Student: The target is UPF0235 protein GTO63_10360, from Chloroflexota: MESKPGDSISFHDRERDPSGAEEDAAVFTVRVVPRASSNVIVGMDGEMLKVKVTASPKKGEANHALVKLLAKVLGVRKNQVEILSGHTARRKVVRVEGLRKSAVLQRIHDQ

The starting nanobody, numbered sequentially, is: QVQLQESGGGLVQAGGSLRLSCAASGRTDGIVTTGWFRQAPGKEREFVAAITVTGIFTKYVDSVKGRFTISRDNSKNTVYLEMNSLKPEDTAVYYCGAEVPRNPGAYILDFDIYWGQGTQVTVSS

Predicted starting complex, target first:
Amino acid sequence: MESKPGDSISFHDRERDPSGAEEDAAVFTVRVVPRASSNVIVGMDGEMLKVKVTASPKKGEANHALVKLLAKVLGVRKNQVEILSGHTARRKVVRVEGLRKSAVLQRIHDQ
Amino acid sequence: QVQLQESGGGLVQAGGSLRLSCAASGRTDGIVTTGWFRQAPGKEREFVAAITVTGIFTKYVDSVKGRFTISRDNSKNTVYLEMNSLKPEDTAVYYCGAEVPRNPGAYILDFDIYWGQGTQVTVSS
Repeated sequence: MESKPGDSISFHDRERDPSGAEEDAAVFTVRVVPRASSNVIVGMDGEMLKVKVTASPKKGEANHALVKLLAKVLGVRKNQVEILSGHTARRKVVRVEGLRKSAVLQRIHDQ
Repeated sequence: QVQLQESGGGLVQAGGSLRLSCAASGRTDGIVTTGWFRQAPGKEREFVAAITVTGIFTKYVDSVKGRFTISRDNSKNTVYLEMNSLKPEDTAVYYCGAEVPRNPGAYILDFDIYWGQGTQVTVSS
């Protein structure tokens, strides 16, 4: 029926394509706990990365704090971190430009 | 459960312009990235451009930077590829693809990619 031209190709993880100008990116799920005592990446909570932020649970404040914390821990600029979905939910899908999945995992584990 | 329909392809002379559209229907609320690949006869598929659902990040292959612009209209669930200054080397079938997370709640997500059927772009000298 329909031809699928790019099963092995991803919009997010292209480090293996030296001929393109595409940069690596990683996408992962976080669970945010707002109004915490500190801004910290807690570690795994089941299948998700658990993150505490001191900011209030209002969607704009906690999202900003999450982006700032991830940028700091991962060593990227804030504009490289994007919440793709879950803006009003505690479970959020986050994209980080400029790092492959394995690099994100390593930097989180080095906390 | 996502259907993609490309349109806007055709025959154009070098230096000309085309605008491709990729309309998404079905369960579109899970789409996190939409983009374009192209495949010329006898060649491997190549990435052309992508845009995130928020529109904040776009990416282009070097050979189209400055000539192609990807954009989105969320009210129509449609992603566009504006192609200017077209060259014979741009001749290909252009495929729209949409990425949807496969395993909600997974630490590092995998994606299903849904593809359209493609639209032919032919650039003559």

Tutor: Every structure and binding outcome here is computed, not measured.

Student: Does Tyr107Phe/Ile108Phe/Leu109Trp, in CDR3, weaken the interaction?

Tutor: No, the predicted interaction tightens, and this mutant becomes the reference. Phe107 gives up a backbone hydrogen bond with target Thr29 but adds packing against Phe28, Glu47 and Met48. Phe108 extends its reach to target Ala26 and Val104. Trp109 keeps the backbone pairing with target Val27, meets Val93 and hydrogen-bonds to Thr29. Aromatic rings seem to suit this largely nonpolar surface, though no single mutation can take the credit.

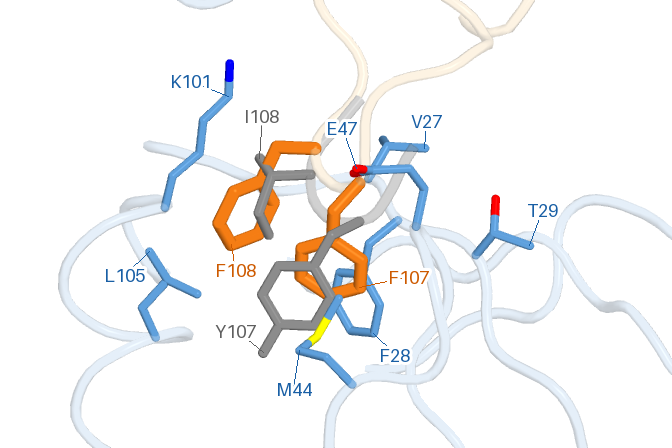
Tyr107Phe and Ile108Phe near target Phe28, Met44 and Leu105, with old side chains gray, new ones orange and target residues blue. These views use one predicted model apiece and draw its polar contacts as dashes; only those that persist from model to model count as bonds in the text.

Student: Does Glu99Trp/Phe108Glu/Trp109Pro bind less well than the reference?

Tutor: Yes, less well in the prediction, and the binder shifts. In CDR3, Trp99 leaves target Phe11 for Arg16, Asp17 and Pro18. Glu108 trades broad nonpolar packing for a salt bridge with target Lys101, while Pro109, lacking a backbone NH, loses the pairing with Val27. Any of these could hurt.

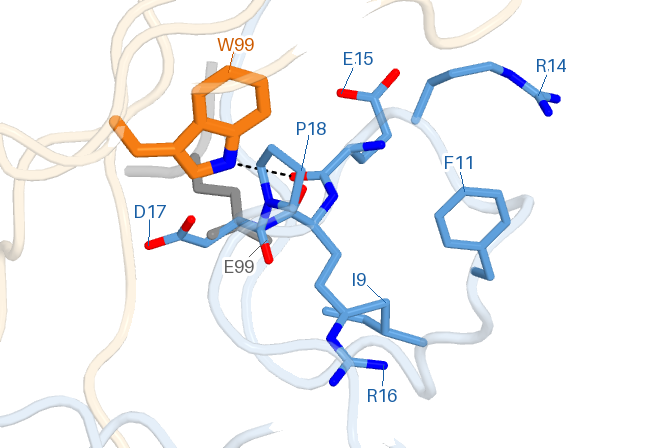
Glu99Trp with target Phe11, Arg16, Asp17 and Pro18.

Student: Could Ile56Leu, in CDR2, boost binding?

Tutor: No, predicted binding stays level, so Ile56 remains. Both isomers rest against target Glu82, apparently about equally well.

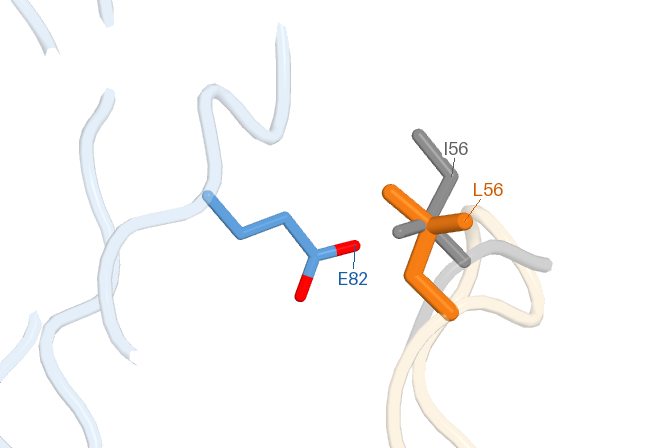
Ile56Leu beside target Glu82.

Student: Does Gly97Leu, at the base of CDR3, retain less affinity?

Tutor: Yes, far less is predicted, and no reliable bound arrangement emerges. Gly97 has no consistent target contact to lose, so perhaps a side chain here crowds the binder's own loop.

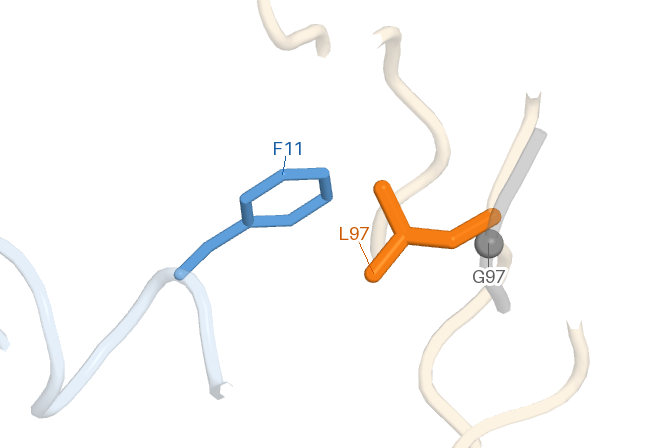
Gly97Leu with target Phe11.

Student: Would Thr54Ile, in CDR2, bind less well?

Tutor: Yes, it is expected to. Thr54 hydrogen-bonds to target Glu82 and lies against Leu84, whereas isoleucine touches His87 instead. Losing the hydroxyl that pairs with the acid probably accounts for the drop.

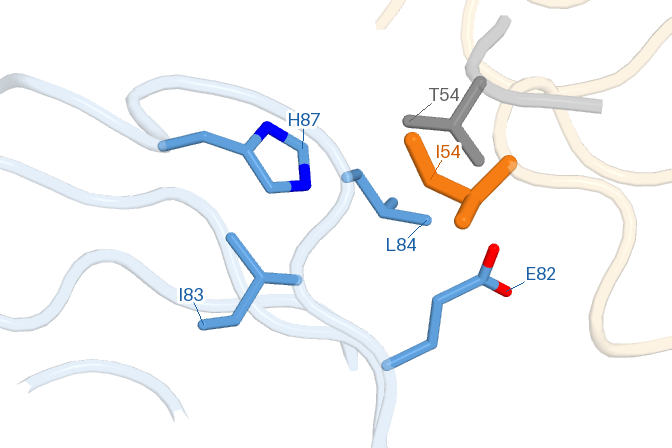
Thr54Ile with target Glu82, Leu84 and His87.

Student: Does Ile113Val, late in CDR3, weaken the interaction?

Tutor: No, the modelled interaction tightens, and Val113 joins the reference. Isoleucine touches target Asp7 and makes a backbone hydrogen bond to Ser3, while valine only grazes Ile9 and Phe11. Those contacts don't explain the gain.

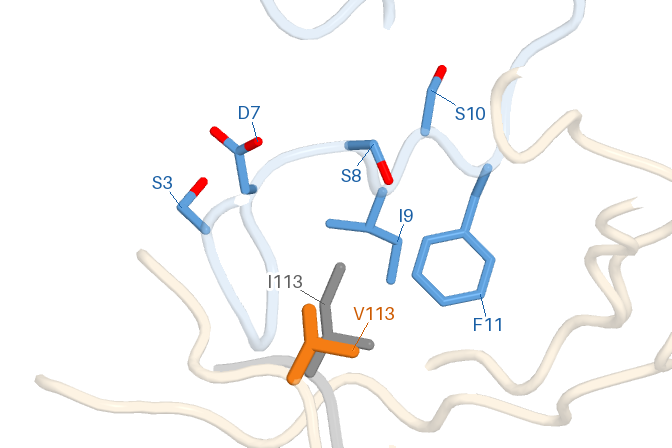
Ile113Val with target Ser3, Asp7, Ile9 and Phe11.

Student: Does Glu99Arg bind less well than the reference?

Tutor: Yes, predicted binding falls. Arginine forms a salt bridge with target Glu22, but the binder shifts, and its positions 33, 37 and 99 all lose contact with target Phe11. The new charge pair seems a poor exchange for that packing.

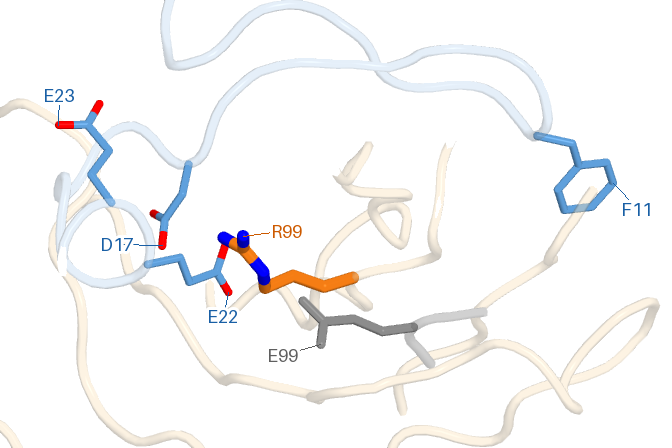
Glu99Arg with target Phe11 and Glu22.

Student: Could Lys59Asn/Trp109Gln/Val113Leu boost binding?

Tutor: No, predicted binding drops sharply. In CDR2, Asn59 replaces a salt bridge to target Glu97 with a hydrogen bond to Arg14. Gln109 keeps the pairing with target Val27 but loses Val93 and Thr29. Leu113 packs more closely against target Ile9 and Phe11, which evidently doesn't rescue the combination.

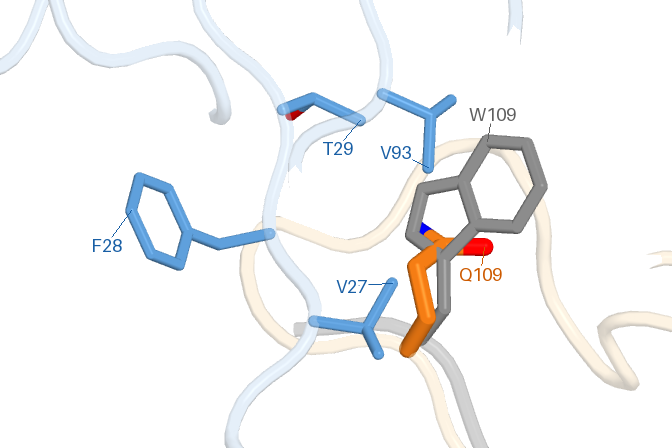
Trp109Gln with target Val27, Thr29 and Val93.

Student: Does Ala106Gly, in CDR3, retain less affinity?

Tutor: Yes, much less in the prediction. Both residues merely brush target Glu47, and binder Thr54 loses contact with target Leu84. Glycine may make the loop too flexible, but the contacts say little.

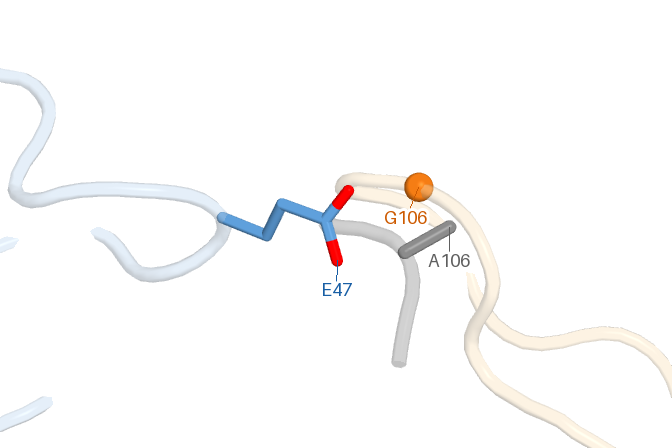
Ala106Gly beside target Glu47.

Student: Would Phe107Leu bind less well?

Tutor: Yes, it is expected to bind far less well. Leucine still meets target Met44, Met48 and Leu49, and regains the backbone bond with Thr29, but it misses Phe28 and Leu105. Being nonpolar seems insufficient without the ring's reach.

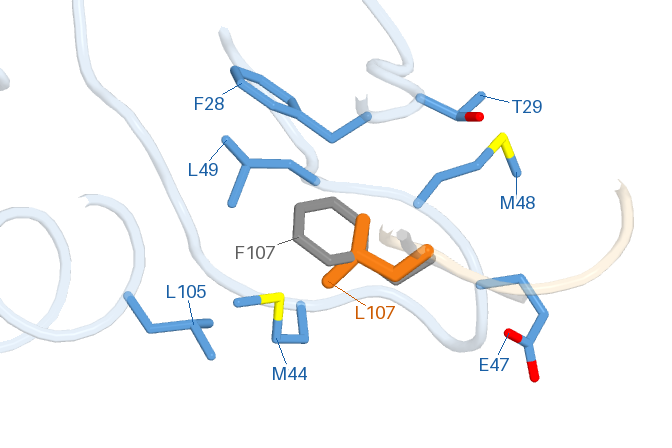
Phe107Leu with target Phe28, Met44, Leu49 and Leu105.

Student: Does Phe108Gln weaken the interaction?

Tutor: Yes, greatly, in the model. Phenylalanine lies against target Ala26, Phe28, Lys101, Val104 and Leu105, while polar glutamine touches only Val27. The binder shifts, and its neighbors at 107 and 109 lose backbone hydrogen bonds, suggesting that this ring anchors the whole stretch.

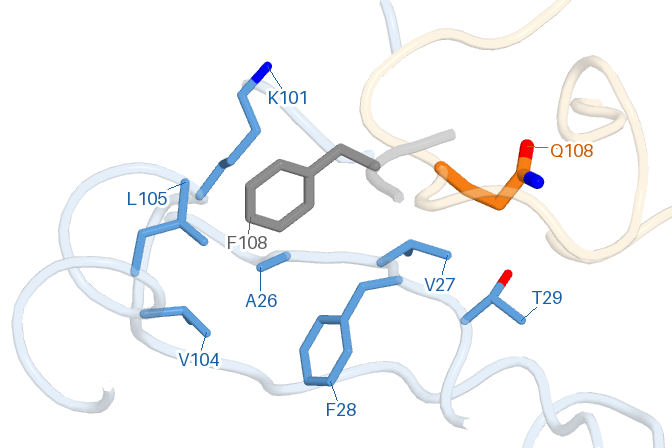
Phe108Gln with target Phe28, Lys101, Val104 and Leu105.

Student: Does Phe57Asp/Gly105Arg/Phe107Thr bind less well than the reference?

Tutor: Yes, predicted binding is far weaker, and the binder moves. In CDR2, Phe57 rests on target Arg95 and Glu97; aspartate pairs with that arginine but sits near the like charges of Glu82 and Glu97. In CDR3, Arg105 skims target Glu47, as glycine does, and Thr107 loses Phe28, Met48, Leu49 and Leu105. Repulsion and lost packing may both contribute.

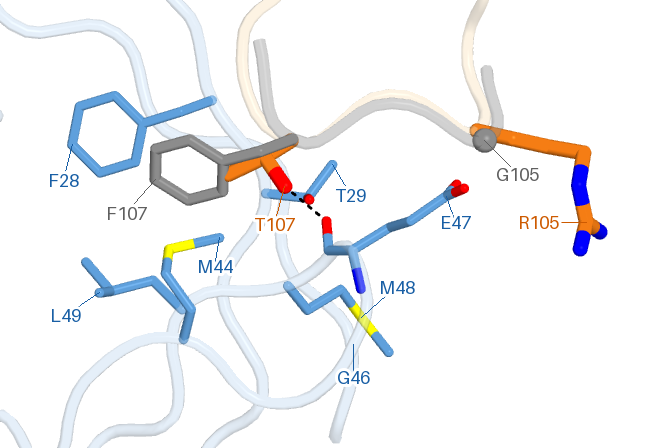
Phe107Thr and Gly105Arg with target Phe28, Met44, Glu47 and Leu49.

Student: Could Thr33Leu/Gly97Ser/Gly105Pro boost binding?

Tutor: No, a large loss is predicted. In CDR1, position 33 moves from target Phe11 to Ile9, as does the faint contact at binder position 97. Pro105 stays marginal to target Glu47, while binder Phe107 loses its backbone bond to that residue. Replacing two glycines might strain CDR3, but the effects can't be separated.

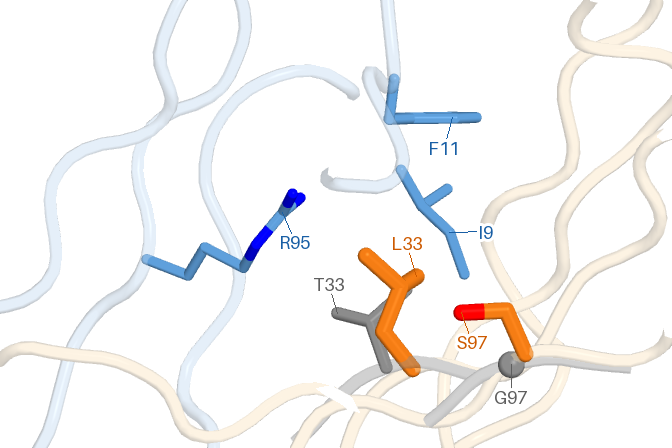
Thr33Leu and Gly97Ser with target Ile9 and Phe11.

Student: Does Lys59Pro retain less affinity?

Tutor: Yes, far less, by prediction. The salt bridge with target Glu97 disappears, the binder shifts, and its Thr52 leaves target Arg95. Besides removing a charge, proline may distort the strand supporting CDR2.

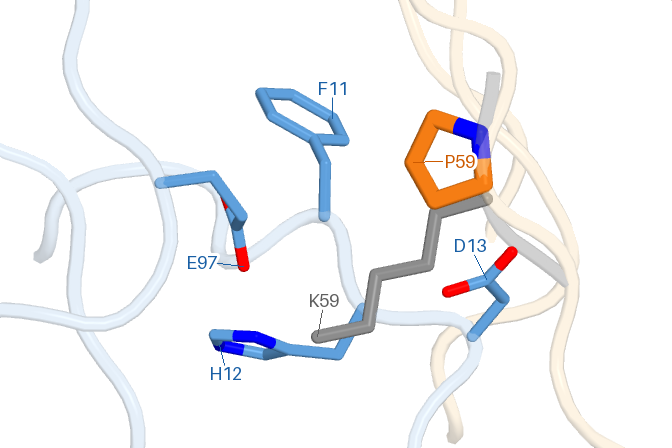
Lys59Pro with target Phe11 and Glu97.

Student: Would Gly97Tyr bind less well?

Tutor: Yes, a steep drop is expected. Glycine's slight touch on target Phe11 gives way to no lasting contact. The binder shifts, and its Asp110 loses a salt bridge with target Lys101. As with leucine, there may be no room for a side chain.

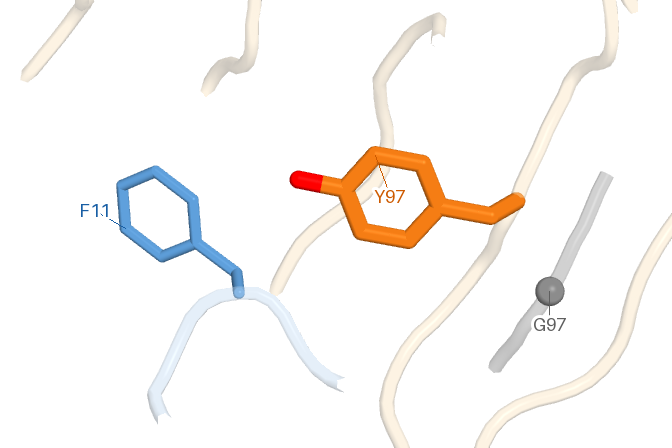
Gly97Tyr with target Phe11.

Student: Does Ala106Asp weaken the interaction?

Tutor: Yes, the predicted interaction weakens, though less than with glycine. Aspartate may be unwelcome near acidic target Glu47, but like alanine it hardly touches that residue, so the cause is unclear.

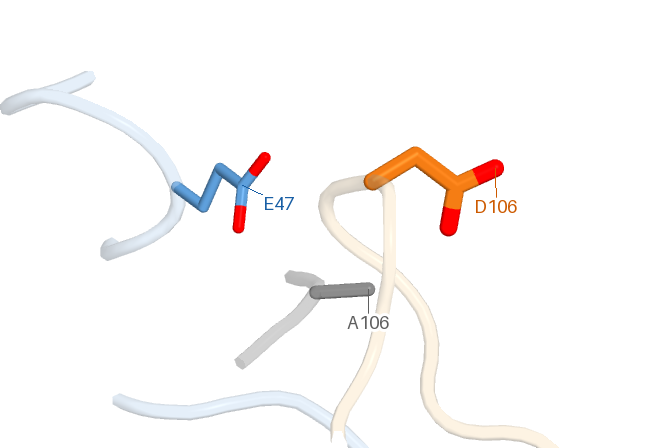
Ala106Asp beside target Glu47.

Student: Does Ala106Val bind less well than the reference?

Tutor: Yes, far less well in the model, which finds no dependable placement for the binder. Alanine has little target contact, yet all three replacements fare worse, so it may help set the loop's shape.

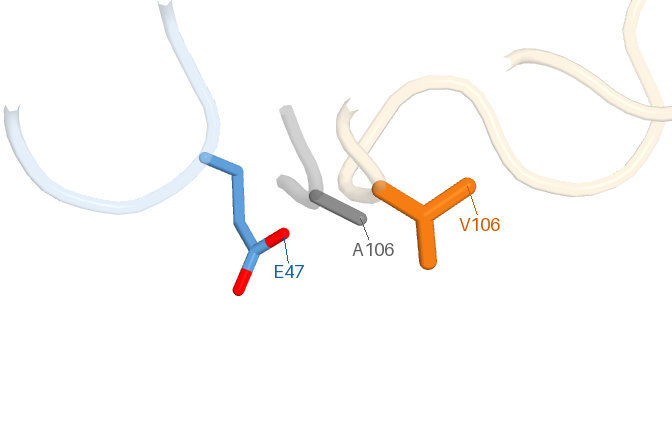
Ala106Val beside target Glu47.

Student: Could Gly105Tyr boost binding?

Tutor: Yes, predicted binding improves, and this mutant becomes the reference. Tyrosine, like glycine, only grazes target Glu47, although binder Trp109 gains packing against target Thr29. The benefit may be indirect, through the loop's conformation.

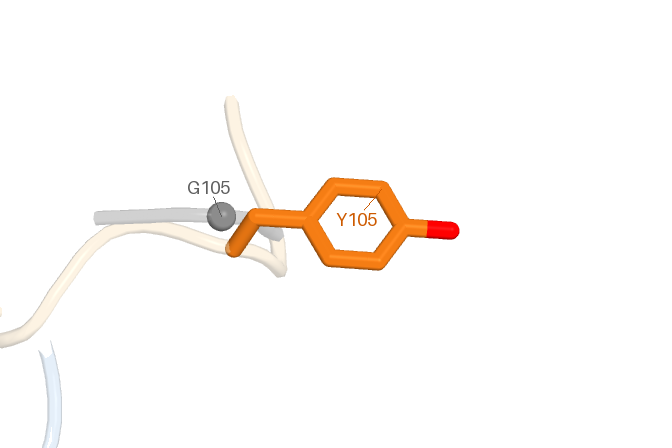
Gly105Tyr, with no target residue close enough to be drawn.

Student: Does Glu99Val/Pro104Gly/Phe111Tyr, all in CDR3, retain less affinity?

Tutor: Yes, far less is predicted, with no trustworthy complex to inspect. In the reference, Glu99 packs against target Ile9 and Phe11 and hydrogen-bonds to the Ser10 backbone, a bond valine's side chain cannot make. Pro104 makes a backbone bond to target Arg91, and Phe111 rests on Val27. Which mutation matters most is unresolved.

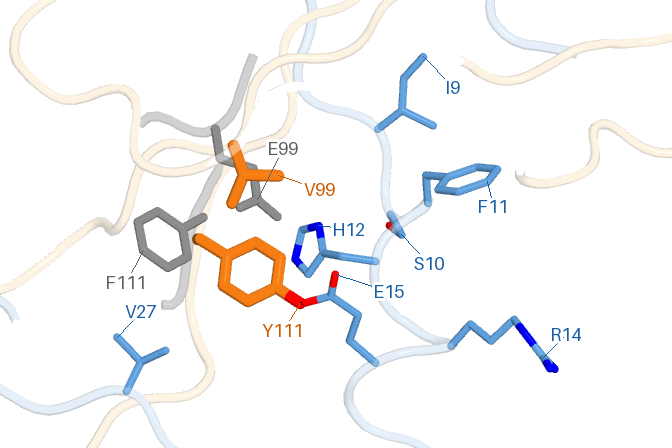
Phe111Tyr and Glu99Val with target Ile9, Ser10, Phe11 and Val27.

Student: Which design comes out best overall?

Tutor: The one carrying Gly105Tyr/Tyr107Phe/Ile108Phe/Leu109Trp/Ile113Val, with a confidently modelled interface and far better predicted binding than the start: QVQLQESGGGLVQAGGSLRLSCAASGRTDGIVTTGWFRQAPGKEREFVAAITVTGIFTKYVDSVKGRFTISRDNSKNTVYLEMNSLKPEDTAVYYCGAEVPRNPYAFFWDFDVYWGQGTQVTVSS

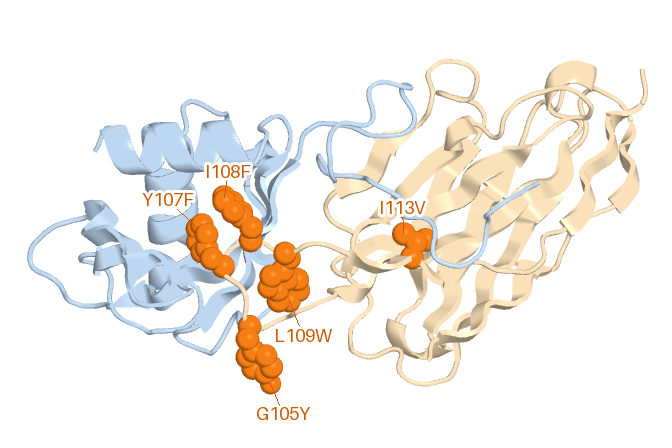
The final complex, with the target pale blue, the binder pale orange and the side chains that differ from the start as orange spheres.

Student: What does this target want from a binder?

Tutor: The predictions favor an aromatic CDR3 stretch: Phe107 against target Phe28, Met44 and Leu49, Phe108 against Phe28, Val104 and Leu105, and Trp109 paired backbone to backbone with Val27. Support is clearest for the two phenylalanines, each also changed alone. Beside them, binder Asp110 pairs with target Lys101.

Elsewhere they favor Thr54's hydroxyl for target Glu82, Lys59 near an acid (target Glu23 in the final model), and binder Thr33, Phe47 and Glu99 around target Phe11. Binder Tyr105 and Val113 help for less obvious reasons, and position 56 accepts isoleucine or leucine.

They disfavor shrinking the ring at binder position 107, putting a polar residue at 108 or proline at 59, and trading packing for a new salt bridge. They also argue against replacing binder Gly97 or Ala106, which scarcely touch the target yet accept none of the substitutions tried.